# Designing an antibody against a dodecin domain-containing protein

The target was a dodecin domain-containing protein from the Patescibacteria group, possibly a single domain of a longer chain.

Target sequence: MTIIKIRELIGVSEKSFEDALKNIVEHETGKGKNVTGAKVISQSVSVEDGKVREYKVNAKLAYLWKEE

The binder was an antibody Fv with these starting sequences: VH: QVQLQQSGPRLVRPSQTLSLTCAISGDSVNKRLLLWSWIRQSPSRGLEWLGRTLYFKGWRNYYAVSVKSRITVNPDTSRNQFTLQLNSVTPEDTALYYCARIDAADPGDSAFDYWGQGTLVTVSS VL: QSALTQPASVSGSPGQSITISCTGTSSDVEGYNFFSWYQQHPDKAPKVLLYDVSKRASGVSSRFSGSKSGNTASLTISGLQAEDQADYHCSSDAIKNITVFGGGTKLTVL

Backbone model:
């Protein structure tokens, strides 16, 4: 009846890892998907000219799926 | 069967507002997880997504940066349709305009599965 | 300009396999998971072929397949046929709830 579906996605931000995670969650909820949680798998950055350019979060998002 | 039927004027003068309508049959504009978009196509820019509307705890609209200051996408539940309004048009807005749907019921599904027939709009004096 | 880059044209002979690439400008190999592909014949609206990188839309031949490596998605058409001559478009959902398209690829079957 109630199913949790899991998708692994990457979020990015020029500001922070926290913002990168927020971006991916809001990207999914902004489409009307029912995201109920996220688990961070890894974090990475890109570096350009000696400075951090992008903050990246690889996360598993949990979606509430209701089969009715 | 889901069908998207477009209507609207095919000639618009510069500085005026372009308005197009997409009438929906076989589904409801306010159905949860359906995303309703406008896309245009020109030889110089190819396909260009303009914006979308969807109903999720209220109406939500998202617009491409390139047109964000000029665009409105308006749903109309009583007529089961959604409209494009693009203000202050120039000849660079001349394009073939499509409405299209995404069914986002599957977490990974984000493709435009139904398209309108297309409306060629010319912006010219 | 476009956040997704496709070759302007590709060609192949009947029976060959061809691959059309679609590359994002980000260096993040995991940054785009929502690639889709559309086929467009002249004077027709685009028709979805693939979504979620590799899932075929209903009624689409198994000759069409998709993959992703790094920030490049690929559409492969095996057993090329004359009716495959068309324009092919990729798209992806970018961060901030916007959709972007590639510039399109004209496939010629010789």
């Amino acid at each position: 009846m109630t199913i949790i579906k899991i998708r692994e996605l990457i979020g990015v931000s020029e500001k922070s890892f926290e913002d990168a995670l927020k971006n991916i969650v809001e990207h999914e909820t902004g489409k009307g998907k029912n995201v109920t949680g996220a688990k961070v798998i890894s974090q990475s950055v890109s570096v350009e000219d000696g400075k951090v350019r992008e903050y990246k979060v690889n996360a598993k998002l949990a979606y509430l799926w209701k089969e009715e | 069967q889901v069908q998207l039927q477009q209507s609207g004027p095919r000639l618009v003068r510069p500085s005026q507002t372009l308005s197009l309508t997409c009438a929906i049959s076989g589904d409801s504009v306010n159905k949860r997880l359906l995303l309703w978009s406008w896309i245009r196509q020109s030889p110089s820019r190819g396909l260009e997504w303009l914006g979308r509307t969807l109903y999720f705890k209220g109406w939500r609209n998202y617009y491409a940066v390139s047109v964000k200051s000029r665009i409105t996408v308006n749903p109309d539940t009583s007529r089961n349709q959604f409209t494009l309004q693009l203000n202050s048009v120039t000849p660079e807005d001349t394009a073939l305009y499509y409405c299209a749907r995404i069914d986002a019921a599957d977490p990974g599904d984000s493709a435009f599965d139904y398209w309108g027939q297309g409306t060629l709009v010319t912006v010219s004096s | 300009q476009s956040a997704l880059t496709q070759p302007a044209s590709v060609s192949g002979s009947p029976g060959q396999s061809i691959t059309i690439s679609c590359t994002g400008t980000s260096s993040d190999v995991e940054g785009y998971n929502f690639f889709s592909w559309y086929q467009q014949h002249p004077d027709k609206a685009p028709k979805v072929l693939l979504y979620d990188v590799s899932k075929r839309a209903s009624g689409v031949s198994s000759r069409f397949s998709g993959s992703k490596s790094g920030n490049t998605a690929s559409l492969t058409i095996s057993g090329l046929q004359a009716e495959d001559q068309a324009d092919y478009h990729c798209s992806s959902d970018a961060i901030k709830n916007i959709t972007v398209f590639g510039g399109g690829t004209k496939l010629t079957v010789l």

The site comprised a helix (N23 to K31), the following loop (G32 to N34) and neighboring strands, which presented both charged residues (K5, R7, E54) and nonpolar ones (L9, V12, W65). Antibody residues carry the prefix H: or L: for the heavy or light chain and are numbered sequentially along each; target residues have no prefix. All structures and effects on binding described here came from computation rather than experiment. Each variant was built from, and compared with, the best design so far, called the reference.

1. The first variant carried H:A105S/H:D106F in CDR-H3, where H:A105 rested on W65 and H:D106 only grazed K33 and W65. In silico, the pair left predicted affinity about the same, and it was not kept. The serine still met W65, the phenylalanine lay against K5 and R7, and H:D109 formed salt bridges with K31 and K33. However, H:D109 also approached E28, and that repulsion may have offset the new contacts.

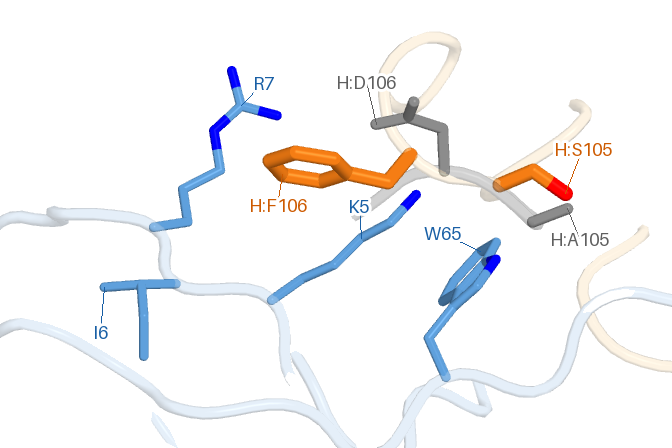
H:D106F and H:A105S near target K5, R7 and W65, with old side chains in gray, new ones in orange and target residues in blue. Each close-up shows one of several predicted models, with close polar atoms joined by dashes; the text counts only contacts that most of the models share.

2. H:L54S/H:R60I/H:D106R replaced a CDR-H2 leucine that packed against K31, along with two peripheral residues, H:R60 near T29 and G30 and H:D106 near K33 and W65. Placed in the reference, the substitutions seemed inconsequential for predicted binding and were set aside. The serine only brushed G30, and neither of the other new residues held a steady contact. H:D109 gained bonds to R7 and K31 while again nearing E28, so gains and losses may have balanced.

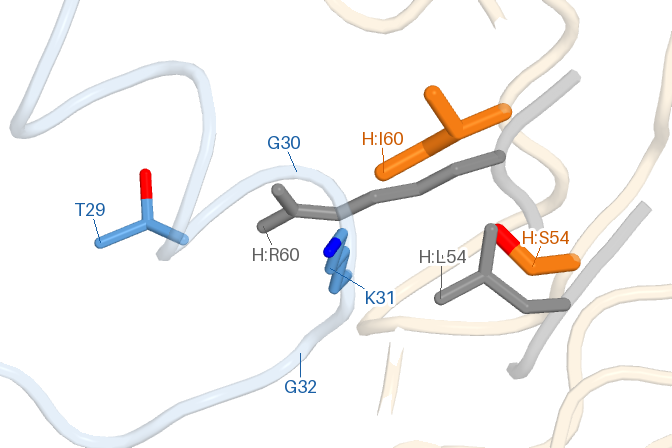
H:L54S and H:R60I beside target T29, G30, K31 and G32.

3. H:P107S/L:D52K altered a CDR-H3 proline whose backbone hydrogen-bonded to K33 and a CDR-L2 aspartate that formed a salt bridge with R7. For this variant, predicted binding was far lower, and the reference stood. No reliable pose emerged. A lysine facing R7 would turn attraction into repulsion, and losing proline could loosen the loop, but the two effects were not separated.

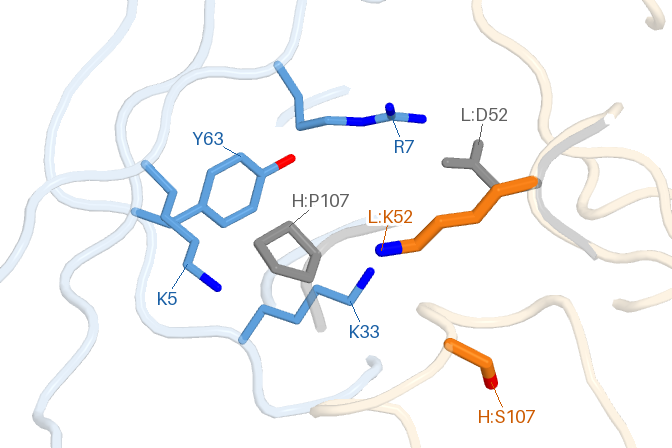
H:P107S and L:D52K laid onto the reference pose, with target K5, R7, K33 and Y63.

4. In CDR-L1, L:V29I/L:F34Y changed a valine with no steady target contact and a phenylalanine that lay on L9. The prediction was a gain in binding, and this variant became the reference. The tyrosine kept the L9 contact, packed against R7 and E28, and hydrogen-bonded to R7, E28 and K33, while the isoleucine only skimmed V12 and E54. Tyrosine was the likelier contributor, since its hydroxyl suits a place where nonpolar surface meets charged groups, although it was not tested alone.

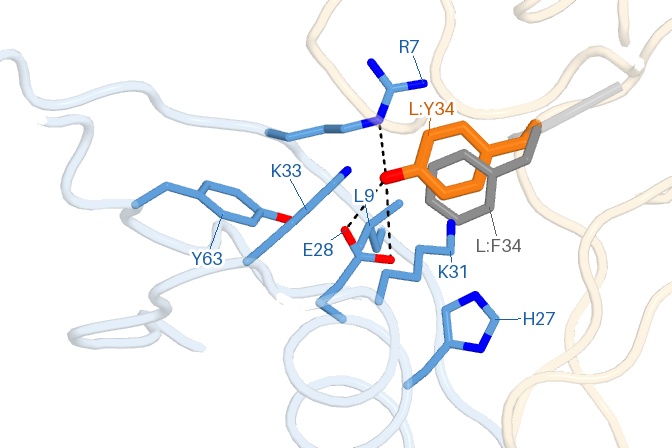
L:F34Y among target R7, L9, H27, E28 and K33.

5. H:L54Y/L:I95T replaced the leucine on K31 and a CDR-L3 isoleucine that now sat against G11. Computed binding was essentially unchanged relative to the reference, which was retained. The tyrosine packed against G30 and K31 and hydrogen-bonded to the G30 backbone, but the threonine scarcely reached H27. L:N97 also lost its bond to the E26 backbone, and L:K55 approached the like-charged R7. Light-chain losses plausibly cancelled a heavy-chain gain.

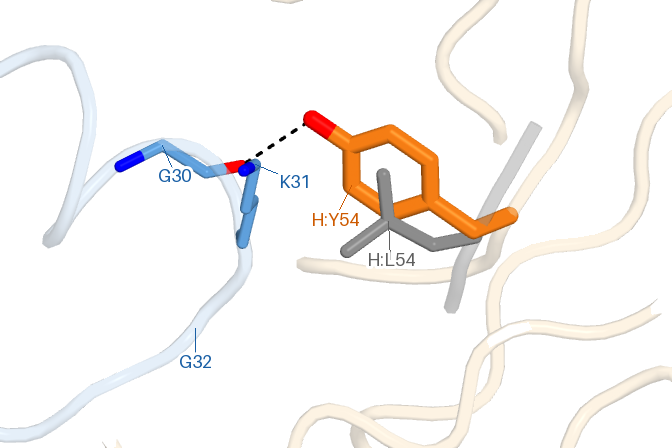
H:L54Y beside target G30, K31 and G32.

6. The next variant combined H:R60N/L:N33Y/L:D52Q. H:R60 lay at the edge of T29 and G30, L:N33 touched L9 and hydrogen-bonded to the I10 backbone, and L:D52 paired with R7. Once these substitutions were introduced, the antibody became a weaker binder in the prediction, and they were dropped. The complex could not be modelled with confidence. As in variant 3, the negative charge facing R7 had been removed, which suggested a shared cause without proving it.

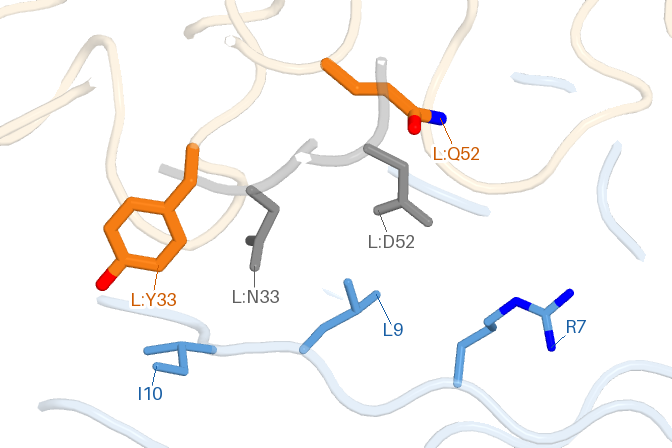
L:N33Y and L:D52Q with target R7, L9 and I10.

7. H:R60W/L:S27D changed two residues on the rim, the arginine brushing T29 and G30 and the CDR-L1 serine brushing R53. In silico, the pair lowered predicted affinity and was discarded. There was no dependable pose, and the faint original contacts did not explain the loss.

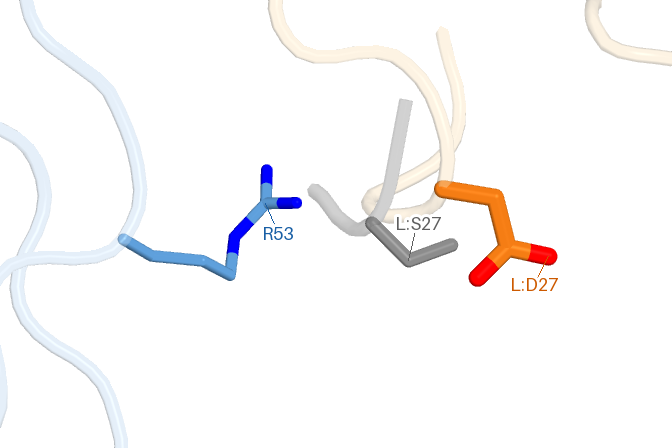
L:S27D laid onto the reference pose near target R53.

8. H:F56N/L:I29Y exchanged a CDR-H2 phenylalanine that covered G32 and the isoleucine that skimmed V12 and E54. These substitutions seemed to matter little to computed binding and were not carried forward. The asparagine stayed on G32 and hydrogen-bonded to the T29 backbone, whereas the tyrosine hardly touched V12. Elsewhere, L:Y34 lost its packing with R7, L:D93 its packing with H27, and L:N97 its bond to E26, perhaps offsetting the new hydrogen bond.

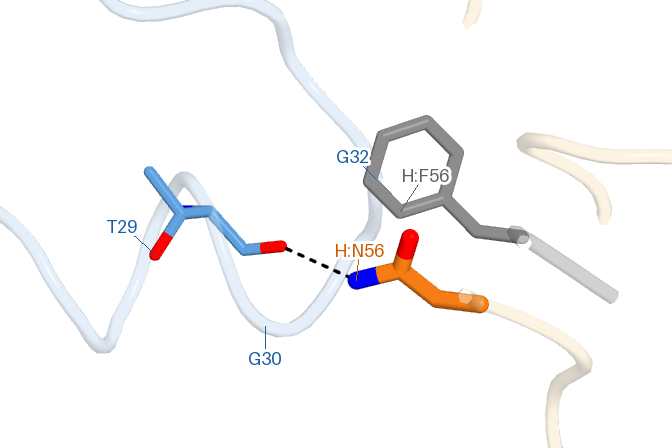
H:F56N beside target T29, G30 and G32.

9. H:F56Y/L:G31W changed the same phenylalanine on G32 and a CDR-L1 glycine in slight contact with I10 and V12. For this pair, predicted binding was far higher, and the variant became the reference. The tyrosine kept G32 and added packing and a hydrogen bond with N34. The tryptophan spread over V12, E14 and E54 and hydrogen-bonded to E54. The pose shifted, so that L:Y32 bonded to the V12 backbone while L:N33 released L9 and I10. An indole in place of glycine probably buried much more strand surface, though either substitution could have contributed.

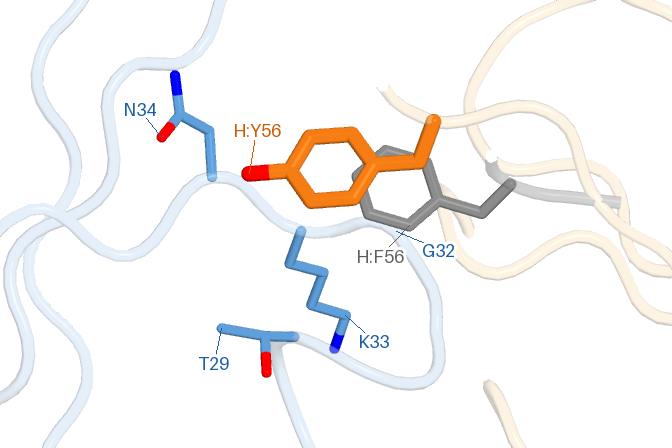
H:F56Y with target T29, G32, K33 and N34.

10. H:L33Y/L:W31H replaced a CDR-H1 leucine nestled against G32, K33 and W65, together with the tryptophan on V12, E14 and E54. The prediction was a large loss of binding, so the reference was kept. The histidine retained only V12, the tyrosine held G32 and K33 but not W65, and H:Y56 lost its packing with N34. Reduced coverage at both ends of the site apparently outweighed new CDR-H3 contacts with K5 and R7.

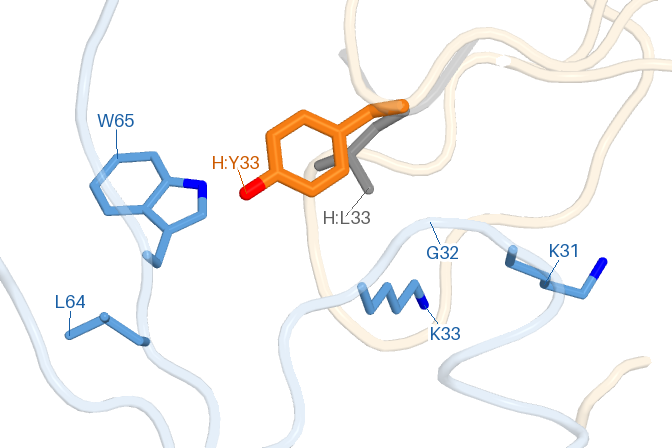
H:L33Y near target G32, K33 and W65.

11. H:Y56L/L:D93P removed the tyrosine on G32 and N34 and a CDR-L3 aspartate that hydrogen-bonded to H27 and formed a salt bridge with K31. Computed binding was greatly weakened relative to the reference, and the variant was rejected. Without a trustworthy pose, the cause could only be inferred: neither new side chain could supply the old polar interactions, and proline might also have distorted CDR-L3.

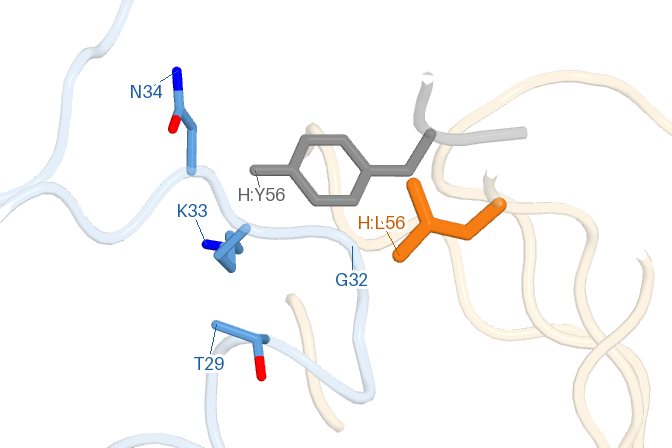
H:Y56L with target T29, G32, K33 and N34.

12. H:L35Q/L:I95Q put glutamine at two nonpolar positions, H:L35 against K31 and L:I95 now against N23 and H27. With both in place, the antibody was predicted to be a much weaker binder, and neither was kept. H:Q35 hydrogen-bonded to the K31 backbone, but L:Q95 made no lasting contact. H:L33, H:L54 and H:Y62 lost their packing with G32, K31 and G30, respectively. New backbone bonds, including some from CDR-H3, seemed a poor exchange for a close fit around the end of the helix.

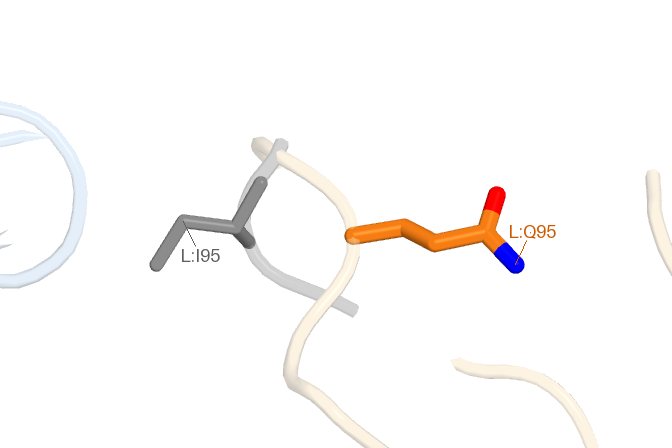
L:I95Q with the earlier binder laid onto the new pose and no target residue near enough to draw.

13. L:Y32F/L:Y34A/L:D93E changed the tyrosine bonded to the V12 backbone, the tyrosine now resting on H27, and the aspartate that engaged H27 and K31. In silico, the combination sharply lowered predicted affinity and was not adopted. In a shifted pose, the phenylalanine had no steady contact, the alanine barely reached R7, and the glutamate touched H27 without bridging to K31. The bonds from H:Y56 to N34 and L:W31 to E54 also disappeared. Losing a hydroxyl, losing a ring and lengthening the acid could each have mattered.

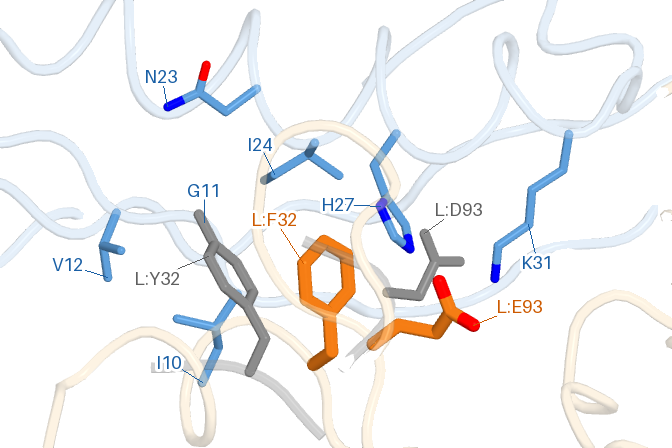
L:D93E and L:Y32F with target V12, N23, H27 and K31.

14. H:Y56R/L:I95L/L:N97T replaced the tyrosine on G32 and N34, the isoleucine on N23 and H27, and an asparagine that bonded to the E26 backbone and touched H27 and G30. In the reference, this set seemed unfavorable to predicted binding, and it was dropped. The arginine kept G32 and bonded to the K33 backbone in place of N34, the leucine found no stable partner, and the threonine kept only G30. H:L54 and H:Y62 also lost their packing, so a looser hold on the helix was a plausible cause.

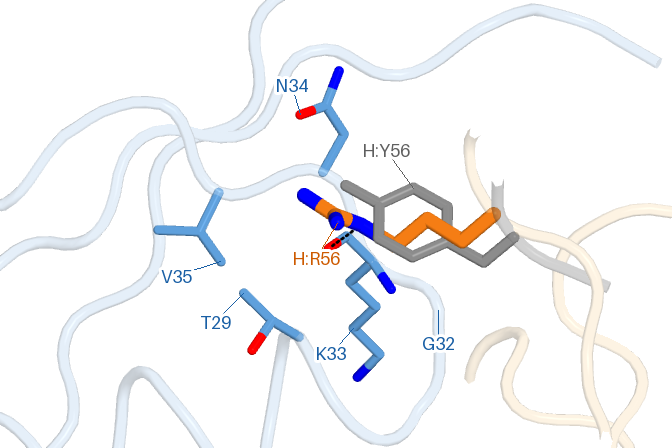
H:Y56R near target G32, K33 and N34.

15. H:L33F/H:L35Q/H:S110F altered the leucine on G32, K33 and W65, the leucine on K31, and a CDR-H3 serine that lightly touched K31. The computed result was a large loss of binding, and the reference stood. H:F110 packed against K31 and H:Q35 bonded to its backbone, but H:F33 only grazed the target and H:L54 left K31. Together with variants 10 and 12, this suggested that the CDR-H1 leucines fitted better than aromatic or polar replacements, although neither was changed alone.

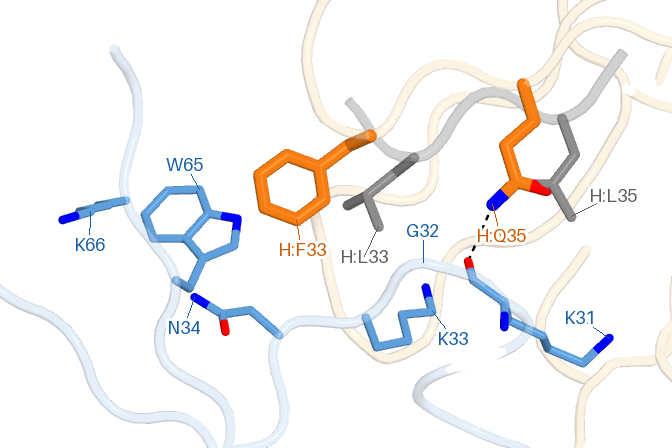
H:L33F and H:L35Q with target K31, G32, K33, N34 and W65.

16. H:L54N/L:A94L/L:I95L changed the CDR-H2 leucine on K31, a CDR-L3 alanine in slight contact with H27, and the isoleucine on N23 and H27. Once these were introduced, the antibody became a tighter binder in the prediction, and the variant became the reference. The asparagine hydrogen-bonded to the G30 backbone, the backbone of L:L94 bonded to H27, and L:L95 settled on G11. H:R60 gained packing with G30 and H:P107 with Y63, while H:Y56 released N34. Because L:I95L had made no steady contact in variant 14, its fit probably depended on the surrounding residues.

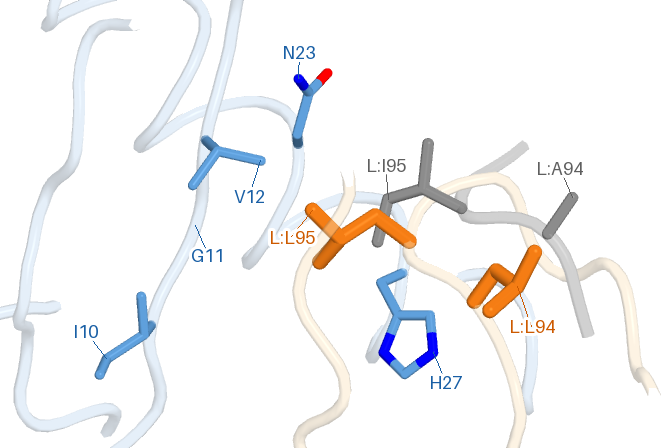
L:I95L and L:A94L with target G11, N23 and H27.

Variant 16 was the best design overall, with a confidently modelled interface and far stronger predicted binding than the starting antibody. It accumulated H:L54N/H:F56Y and L:V29I/L:G31W/L:F34Y/L:A94L/L:I95L.

Final sequences: VH: QVQLQQSGPRLVRPSQTLSLTCAISGDSVNKRLLLWSWIRQSPSRGLEWLGRTNYYKGWRNYYAVSVKSRITVNPDTSRNQFTLQLNSVTPEDTALYYCARIDAADPGDSAFDYWGQGTLVTVSS VL: QSALTQPASVSGSPGQSITISCTGTSSDIEWYNYFSWYQQHPDKAPKVLLYDVSKRASGVSSRFSGSKSGNTASLTISGLQAEDQADYHCSSDLLKNITVFGGGTKLTVL

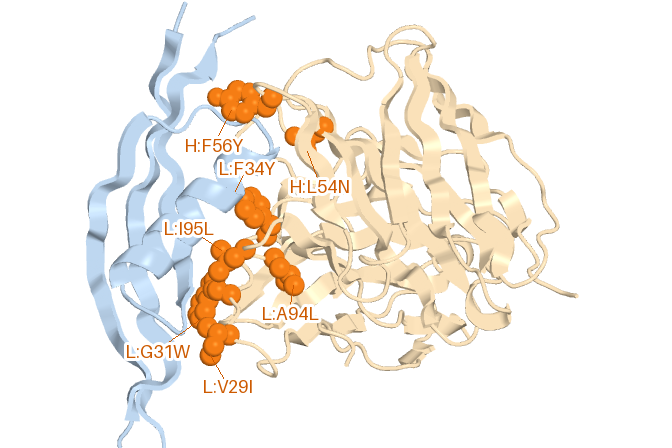
The whole final complex, with the target in pale blue, the binder in pale orange and side chains that differ from the start as orange spheres.

Since substitutions were always made in groups, the preferences at single positions remained inferences. Along the target's strands, the predictions favored large aromatic residues in CDR-L1. In the final model, L:W31 covered I10, V12 and K56, supported by L:I29 on V12 to E14 and E54, while L:Y34 lay on L9 and hydrogen-bonded to R7, E28 and K33. They also favored aspartates opposite basic residues, L:D52 at R7 and L:D93 at K31.

Around the helix and its loop, the predictions favored aliphatic packing from H:L33 and H:L35, a ring such as H:Y56 over G32, and small amides able to reach the target backbone, H:N54 at G30 and L:N97 at E26 and H27. H:P107, L:L94 and L:L95 extended this surface. The changes to avoid, as judged by predicted binding, were removing or reversing the charge facing R7, replacing the aspartate facing K31 even with glutamate, shrinking L:W31 or L:Y34, and putting an aromatic residue in place of H:L33 or glutamine in place of H:L35.